The target, a ribonuclease domain-containing protein from the Terrabacteria group: MPIDEERALLDSLKHVDDGTIPNGNLSRRWAIPFRNRYGDLPSGSYREYRVAPPLGITNAGPRRIVKNIDTGEVYYTWTHYEDAGEPAFVRIR

The starting design, a minibinder of 82 residues: MKTIKGKVIQIIEEGNKLIIFLKDKNGKEYKFIVDLNEKNPYVYVDEVEEIKEEIDKGEYYNPEVEVEEEEDGKLKRLDALD

Here is the predicted structure of the unmutated complex.
Amino acid sequence: MPIDEERALLDSLKHVDDGTIPNGNLSRRWAIPFRNRYGDLPSGSYREYRVAPPLGITNAGPRRIVKNIDTGEVYYTWTHYEDAGEPAFVRIR
Amino acid sequence: MKTIKGKVIQIIEEGNKLIIFLKDKNGKEYKFIVDLNEKNPYVYVDEVEEIKEEIDKGEYYNPEVEVEEEEDGKLKRLDALD
């Protein structure tokens, strides 16, 4: 994982862990329901959180944290404009 | 392939589809369809549903999006603008 991506991820995770809302654009659509429509994750109740996009990107970008609010398990997705073949989610906790 | 930025005017849920009406800065209108049964890693459908709810309630918080369109006009990617 690139260092800038890791830093963005850790910054958002701090807010998720603390139950706080980040300042600025990351607060938009923060902690929204994630419905797990495609079954990529185990059954459960999930919330979706934003992670800062790469520098120079002016949209929300592809990076999201998804947390199982029942178990505390945390997943990361980074939907790419590049070729597929990466897993939809990687468990980070 | 082309990229379109605009304001979401309305989103209509019809069966397993979200129909997104978008207007760019020049007033040109676009219609895109998100098939909820077709997984697309470049479209976070729960975020699209949240945008729809914001618009329906009149509580939207910057309803601008960026859409990437494939050659056949099919939606490839949708991201909320900040």

The site consists mostly of target loops and is rich in arginine: Arg28, Arg29, Arg35 and Arg37, with Arg50 and Arg64 on strands. It also includes Ile32, Tyr38, Asp40, Asn59 and the stretch from Thr79 to Asp83. The binder meets it with its first helix, nearby loops and the strands near its C-terminus. All structures and outcomes here come from computer predictions, and none has been measured.

## Candidate 1

Q: Binder Tyr44, in a loop, lies against target Pro62 and Arg64 and hydrogen-bonds to the Pro62 backbone. Ala80, on strand 5, pairs its backbone with target Ala60. How does Tyr44Asn/Ala80Ser compare with the start?

A: The calculation favors it, and both changes are kept. Asn44 hydrogen-bonds to target Glu48, while Ser80 retains the backbone pairing and adds hydrogen bonds to target Arg29 and Arg50. Small polar groups probably suit these charged neighbors, though neither change can be credited alone.

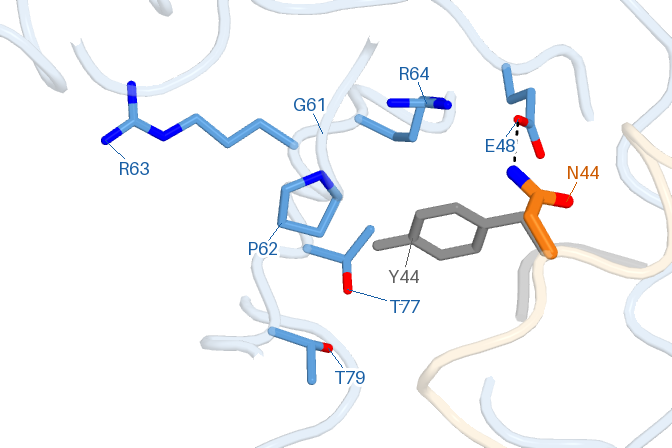
Tyr44Asn near target Glu48, Pro62 and Arg64, with the old side chain gray, the new one orange and target residues blue. Each close-up shows one of several predicted models, with close polar atoms joined by dashes; only those that persist from model to model count as bonds in the text.

## Candidate 2

Q: Binder Tyr60 sits in a loop without lasting target contact. What does Tyr60Ser do?

A: The calculation sees little difference from the best design so far, so Tyr60 stays. Serine makes no lasting contact either, which suggests the ring contributes little at this stage.

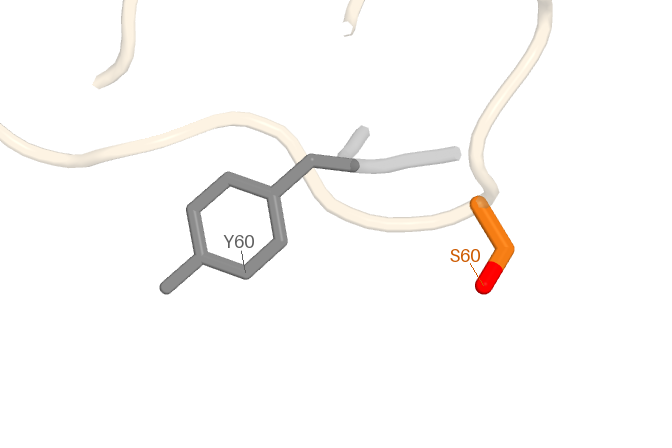
Tyr60Ser, with the old binder laid onto the new pose and no target residue close enough to draw.

## Candidate 3

Q: On strand 5, binder Asp79 rests against target Asn59. How does Asp79Arg fare?

A: It is strongly disfavored and dropped. The complex cannot be modelled with confidence, so there are no new contacts to read. A long, positive side chain may fit poorly where a short acid meets this arginine-rich site.

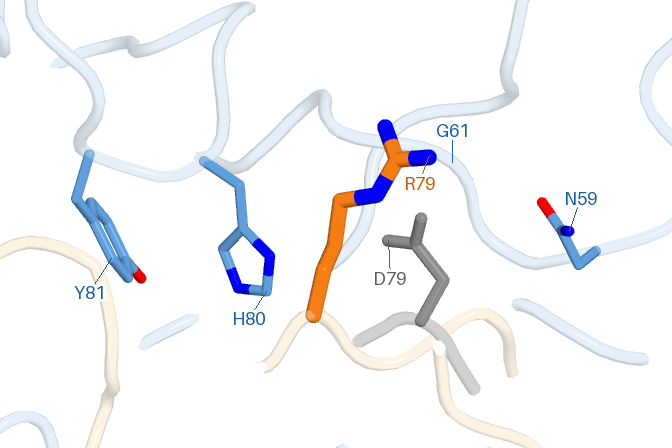
Asp79Arg near target Asn59, Gly61, His80 and Tyr81.

## Candidate 4

Q: In helix 1, binder Val45 grazes target Arg37 and Tyr38, and Glu50 lies against target Arg29 and Ile32. What follows from Val45Ala/Glu50Asp?

A: The calculation heavily disfavors the pair, which is discarded. No reliable binding pose emerges. Aspartate may destabilize the helix or bring charge too near target Ile32, but the loss of valine could also be responsible.

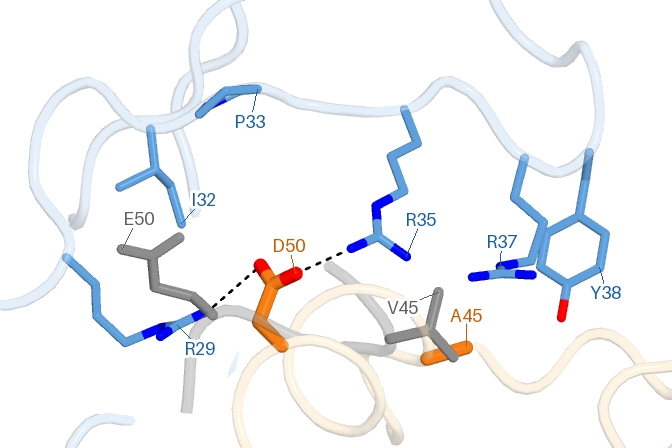
Val45Ala/Glu50Asp near target Arg29, Ile32, Arg37 and Tyr38.

## Candidate 5

Q: Binder Lys39 reaches from a loop to lie along target Tyr38 and form a salt bridge with target Asp40. What is the effect of Lys39Glu?

A: This candidate is strongly disfavored, and lysine stays. The binder's placement becomes uncertain, probably because attraction to target Asp40 turns into repulsion. Even an arginine-rich site can have an acidic edge.

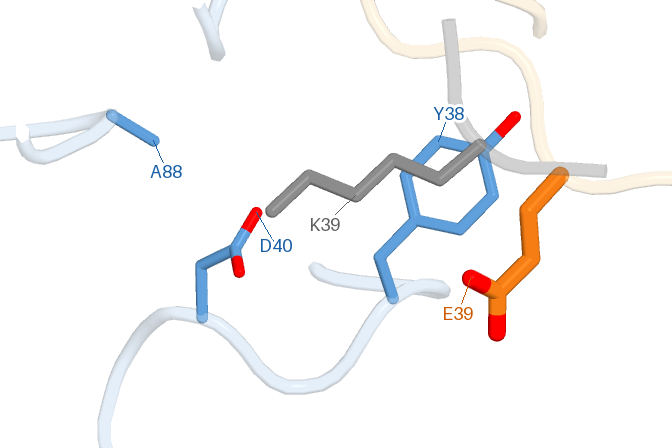
Lys39Glu near target Tyr38 and Asp40.

## Candidate 6

Q: Binder Pro41, in the same loop, only brushes target Thr79. How does Pro41Ala compare?

A: It is disfavored and not kept. Alanine brushes the same residue, so contacts do not explain the result. Proline's restricted backbone may help hold the loop in shape.

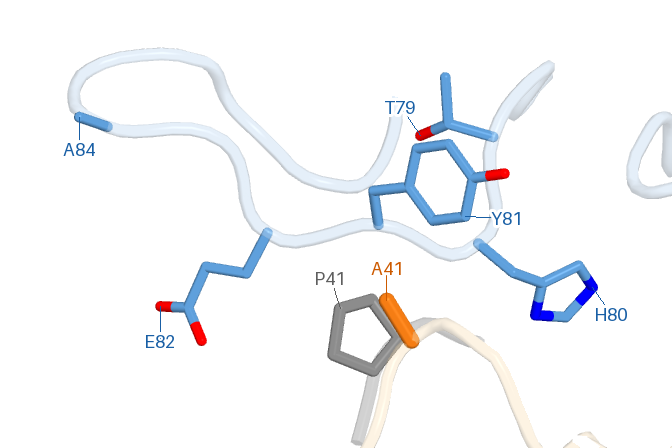
Pro41Ala near target Thr79, His80 and Tyr81.

## Candidate 7

Q: In that loop, binder Tyr42 lies against target Thr79, Tyr81 and Ala84 and hydrogen-bonds to the backbone of target His80. Asn44 hydrogen-bonds to target Glu48. What about Tyr42Leu/Asn44His?

A: The calculation has no real preference, and the best design so far stands. Leu42 retains only the contact with target Tyr81, while His44 settles against target Pro62 and Arg64. The lost hydrogen bonds may matter little, or the new packing may offset them.

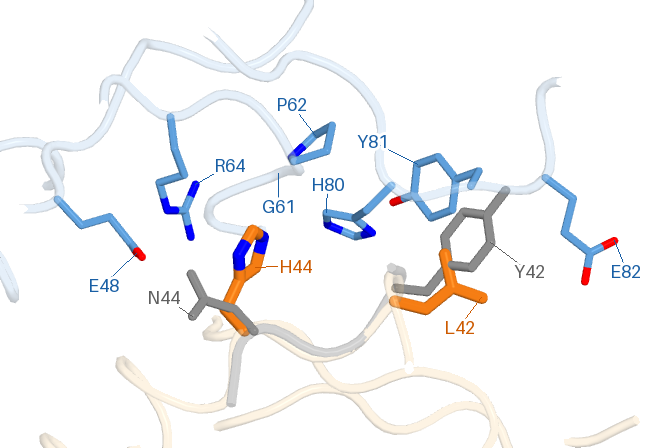
Tyr42Leu/Asn44His near target Glu48, Pro62, Arg64, His80 and Tyr81.

## Candidate 8

Q: Binder Glu50, in helix 1, lies against target Arg29 and Ile32. What does Glu50Ala do?

A: Alanine is favored by the calculation and carried forward. It touches the same target residues. Glutamate formed no salt bridge here, so a small, helix-friendly side chain probably preserves the packing without putting a charge beside nonpolar Ile32.

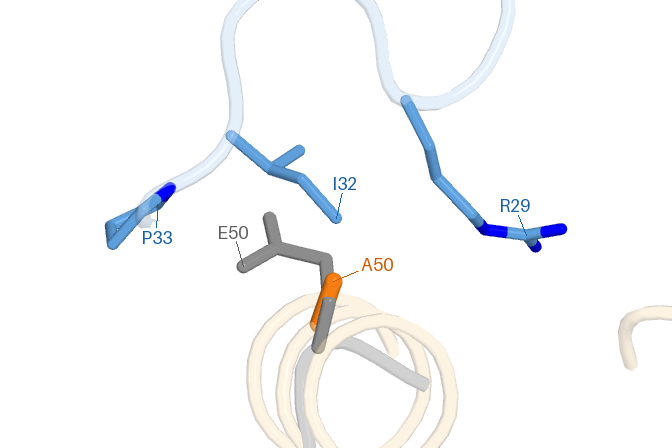
Glu50Ala near target Arg29, Ile32 and Pro33.

## Candidate 9

Q: Binder Asp82, in the terminal loop, forms a salt bridge with target Arg29 and a backbone hydrogen bond to target Arg50. How does Asp82Thr fare?

A: The calculation disfavors it, so aspartate stays. Thr82 retains the backbone bond but loses the salt bridge, and binder Ala50 loses contact with target Arg29. The negative charge probably helps hold that arginine in place.

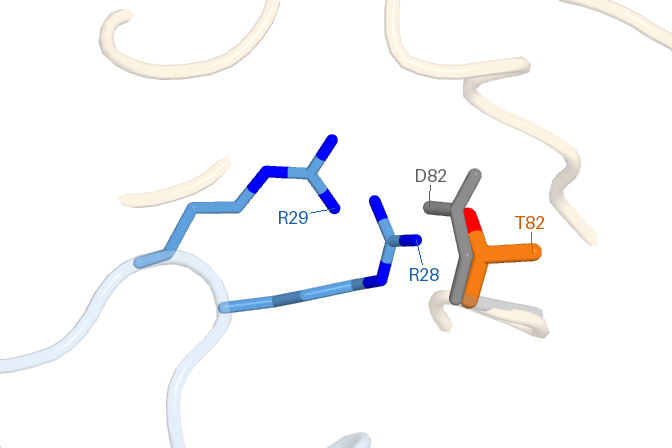
Asp82Thr near target Arg28 and Arg29.

## Candidate 10

Q: Along one binder loop, Glu38 grazes target Tyr38, Pro41 grazes target Thr79 and Tyr81, and Asn44 hydrogen-bonds to target Glu48. What comes of Glu38Gln/Pro41Leu/Asn44Phe?

A: The set is disfavored and left behind. Gln38 and Leu41 make only glancing contact, and Phe44 trades the hydrogen bond for packing against target Pro62 and Arg64. Losing proline is a plausible cause, given candidate 6, but the effects cannot be separated.

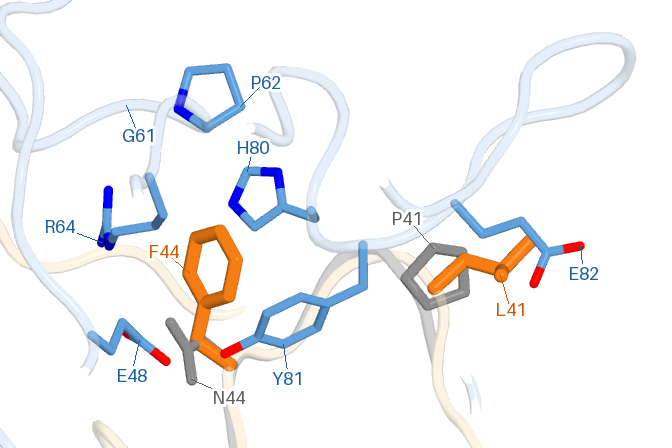
Pro41Leu and Asn44Phe near target Glu48, Pro62, Arg64 and Tyr81.

## Candidate 11

Q: Binder Pro63, in a loop, just reaches target Arg29. What is the result of Pro63Phe?

A: Phenylalanine is disfavored, and proline remains. The ring only skims target Arg28 and Arg29. Elsewhere, binder Asp46 stops packing against target Arg35, and binder Glu66 loses its hydrogen bond to target Asn59, suggesting that an altered loop shifts the fit.

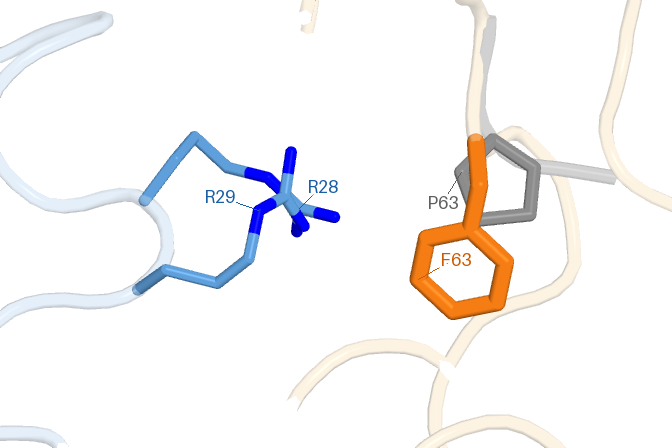
Pro63Phe near target Arg28 and Arg29.

## Candidate 12

Q: Binder Tyr61, in the same loop, has no consistent target contact in the best design so far. How does Tyr61Glu compare?

A: The calculation favors this change, and it is kept. Glu61 only brushes target Arg28, but binder Glu54 gains a salt bridge to that arginine. Binder Glu47 and Glu53 lose salt bridges to target Arg50 and Arg35, respectively. With such mixed contacts, extra negative charge near Arg28 is only a tentative explanation.

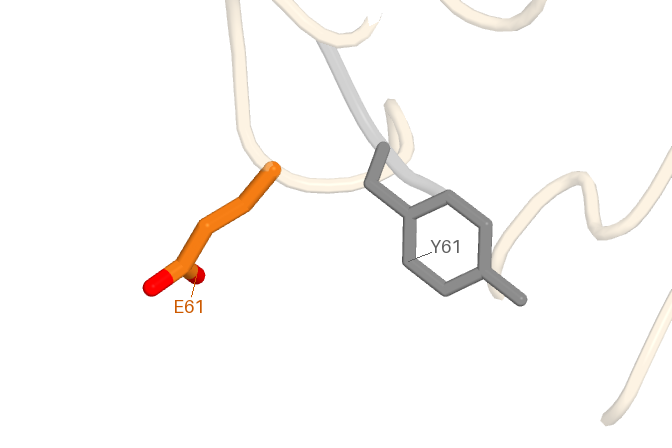
Tyr61Glu, with no target residue close enough to draw.

## Candidate 13

Q: Binder Ile51, in helix 1, rests against target Arg29. Terminal Asp82 forms salt bridges with target Arg28 and Arg29 and a backbone hydrogen bond to target Arg50. What does Ile51Asp/Asp82Tyr do?

A: It is disfavored, and neither change is retained. Asp51 forms a salt bridge with target Arg29, while Tyr82 moves to a patch including target Asn25, Leu26, Pro53 and Asn59. Binder Ser80 also loses its hydrogen bond to Arg29. As in candidate 9, losing the terminal acid may be costly, although Asp51 could share the blame.

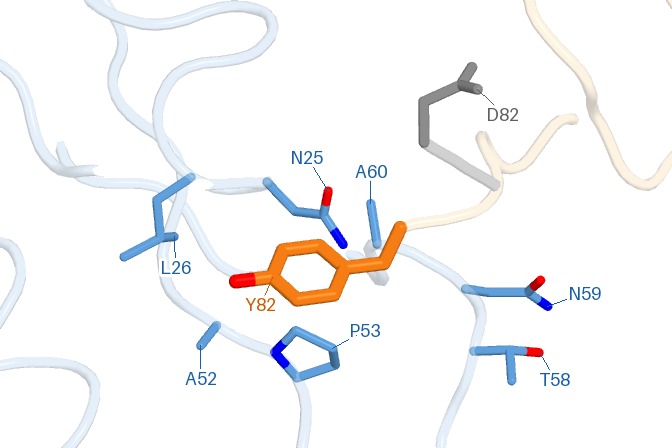
Asp82Tyr near target Asn25, Leu26, Pro53 and Asn59.

## Candidate 14

Q: Binder loop residue Asn44 hydrogen-bonds to target Glu48 and His80. In helix 1, Ile51 rests against target Arg29 and Glu53 grazes target Arg35. How does Asn44Gly/Ile51Met/Glu53Asp fare?

A: Together they are favored by the calculation, and all are carried forward. Gly44 lightly touches target His80 and Tyr81, Met51 maintains the packing against Arg29, and Asp53 has no lasting contact. Binder Pro41 now pairs its backbone with target His80 and lies against target Asp83. Glycine may let the loop settle closer, but no change here is tested alone.

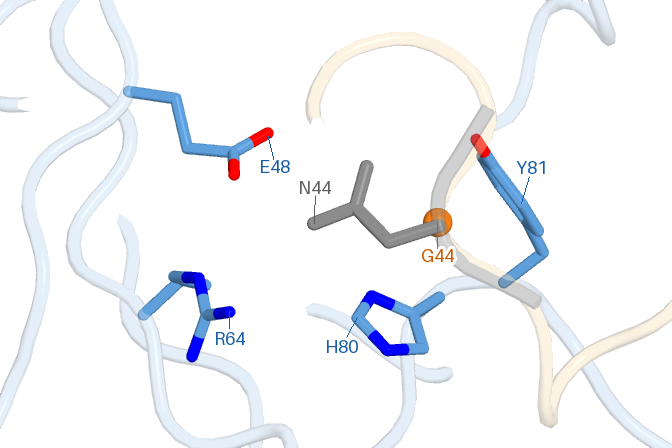
Asn44Gly near target Glu48, Arg64, His80 and Tyr81.

## Candidate 15

Q: Binder Asn40, in a loop, grazes target Tyr81. Met51, in helix 1, lies against target Arg29, and loop residue Glu61 hydrogen-bonds through the backbone to target Arg28. What follows from Asn40Tyr/Met51Val/Glu61Ala?

A: The calculation strongly disfavors the combination, and it is dropped. With no dependable model of the complex, the cause is unclear. Tyrosine could crowd the loop, valine could fall short of target Arg29, and alanine removes a charge near target Arg28.

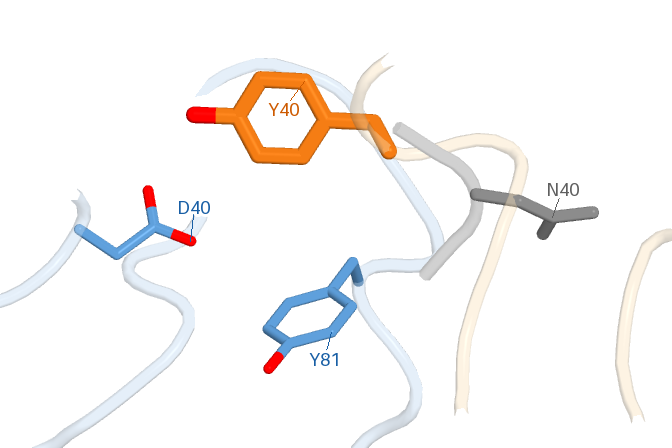
Asn40Tyr near target Asp40 and Tyr81.

## Candidate 16

Q: Binder Glu54, in helix 1, forms salt bridges with target Arg28 and Arg29 and packs against the latter. What is the effect of Glu54Lys?

A: Lysine is disfavored by a wide margin, so glutamate stays. Lys54 holds no lasting target contact, probably because the arginines repel it. Farther away, binder Pro41 loses its contacts with target His80 and Asp83, suggesting a wider shift in the fit.

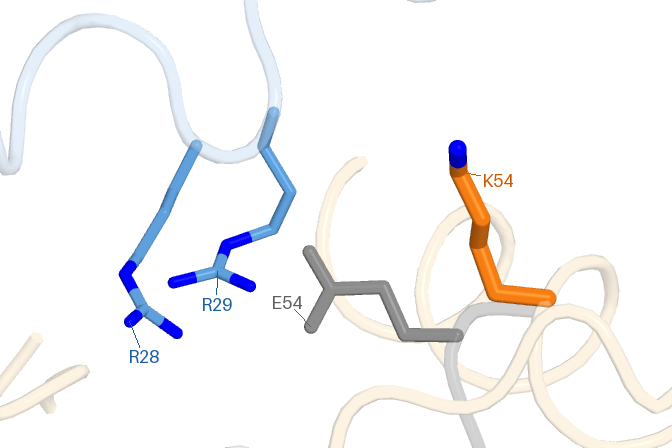
Glu54Lys near target Arg28 and Arg29.

## What the predictions favor

Candidate 14 is the best design overall. It is strongly favored over the start, and its interface is predicted with confidence. It carries Tyr44Gly/Glu50Ala/Ile51Met/Glu53Asp/Tyr61Glu/Ala80Ser.

Its sequence: MKTIKGKVIQIIEEGNKLIIFLKDKNGKEYKFIVDLNEKNPYVGVDEVEAMKDEIDKGEYENPEVEVEEEEDGKLKRLDSLD

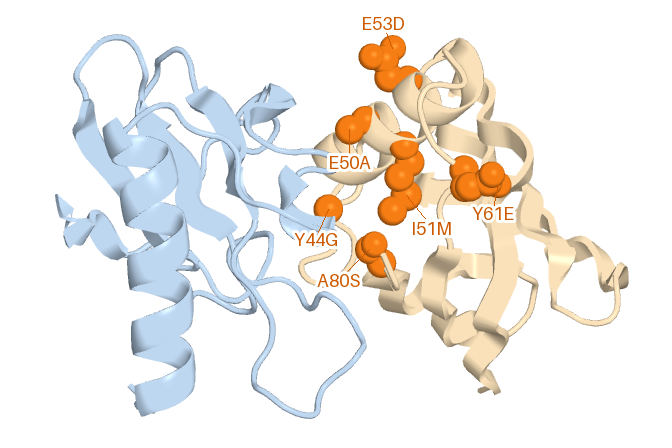
The final complex, with the target pale blue, the binder pale orange and side chains that differ from the start as orange spheres.

The predictions favor a binder that surrounds target Arg28 and Arg29 with acidic side chains: Glu54 and Asp82 form salt bridges, with Glu61 nearby. Charge has to match its local partner, however. Binder Lys39 pairs with target Asp40 and Glu82, and position 50 does best with a small, uncharged alanine against target Arg29 and Ile32.

Along strand 5, the favored design has Asp79 against target Asn59, and Ser80 hydrogen-bonding to target Arg29 while pairing its backbone with target Ala60. It also has a flexible, nonpolar methionine at position 51 and glycine at 44, though these and Ser80 are supported only in combination with other changes. Binder Asp46 and Glu47 form salt bridges with target Arg35 and Arg64, respectively, but are never varied.

The predictions argue against reversing the charge at binder positions 39, 54 or 79, removing the acid at 82, or replacing the loop prolines at 41 and 63, which appear to matter even when they scarcely touch the target.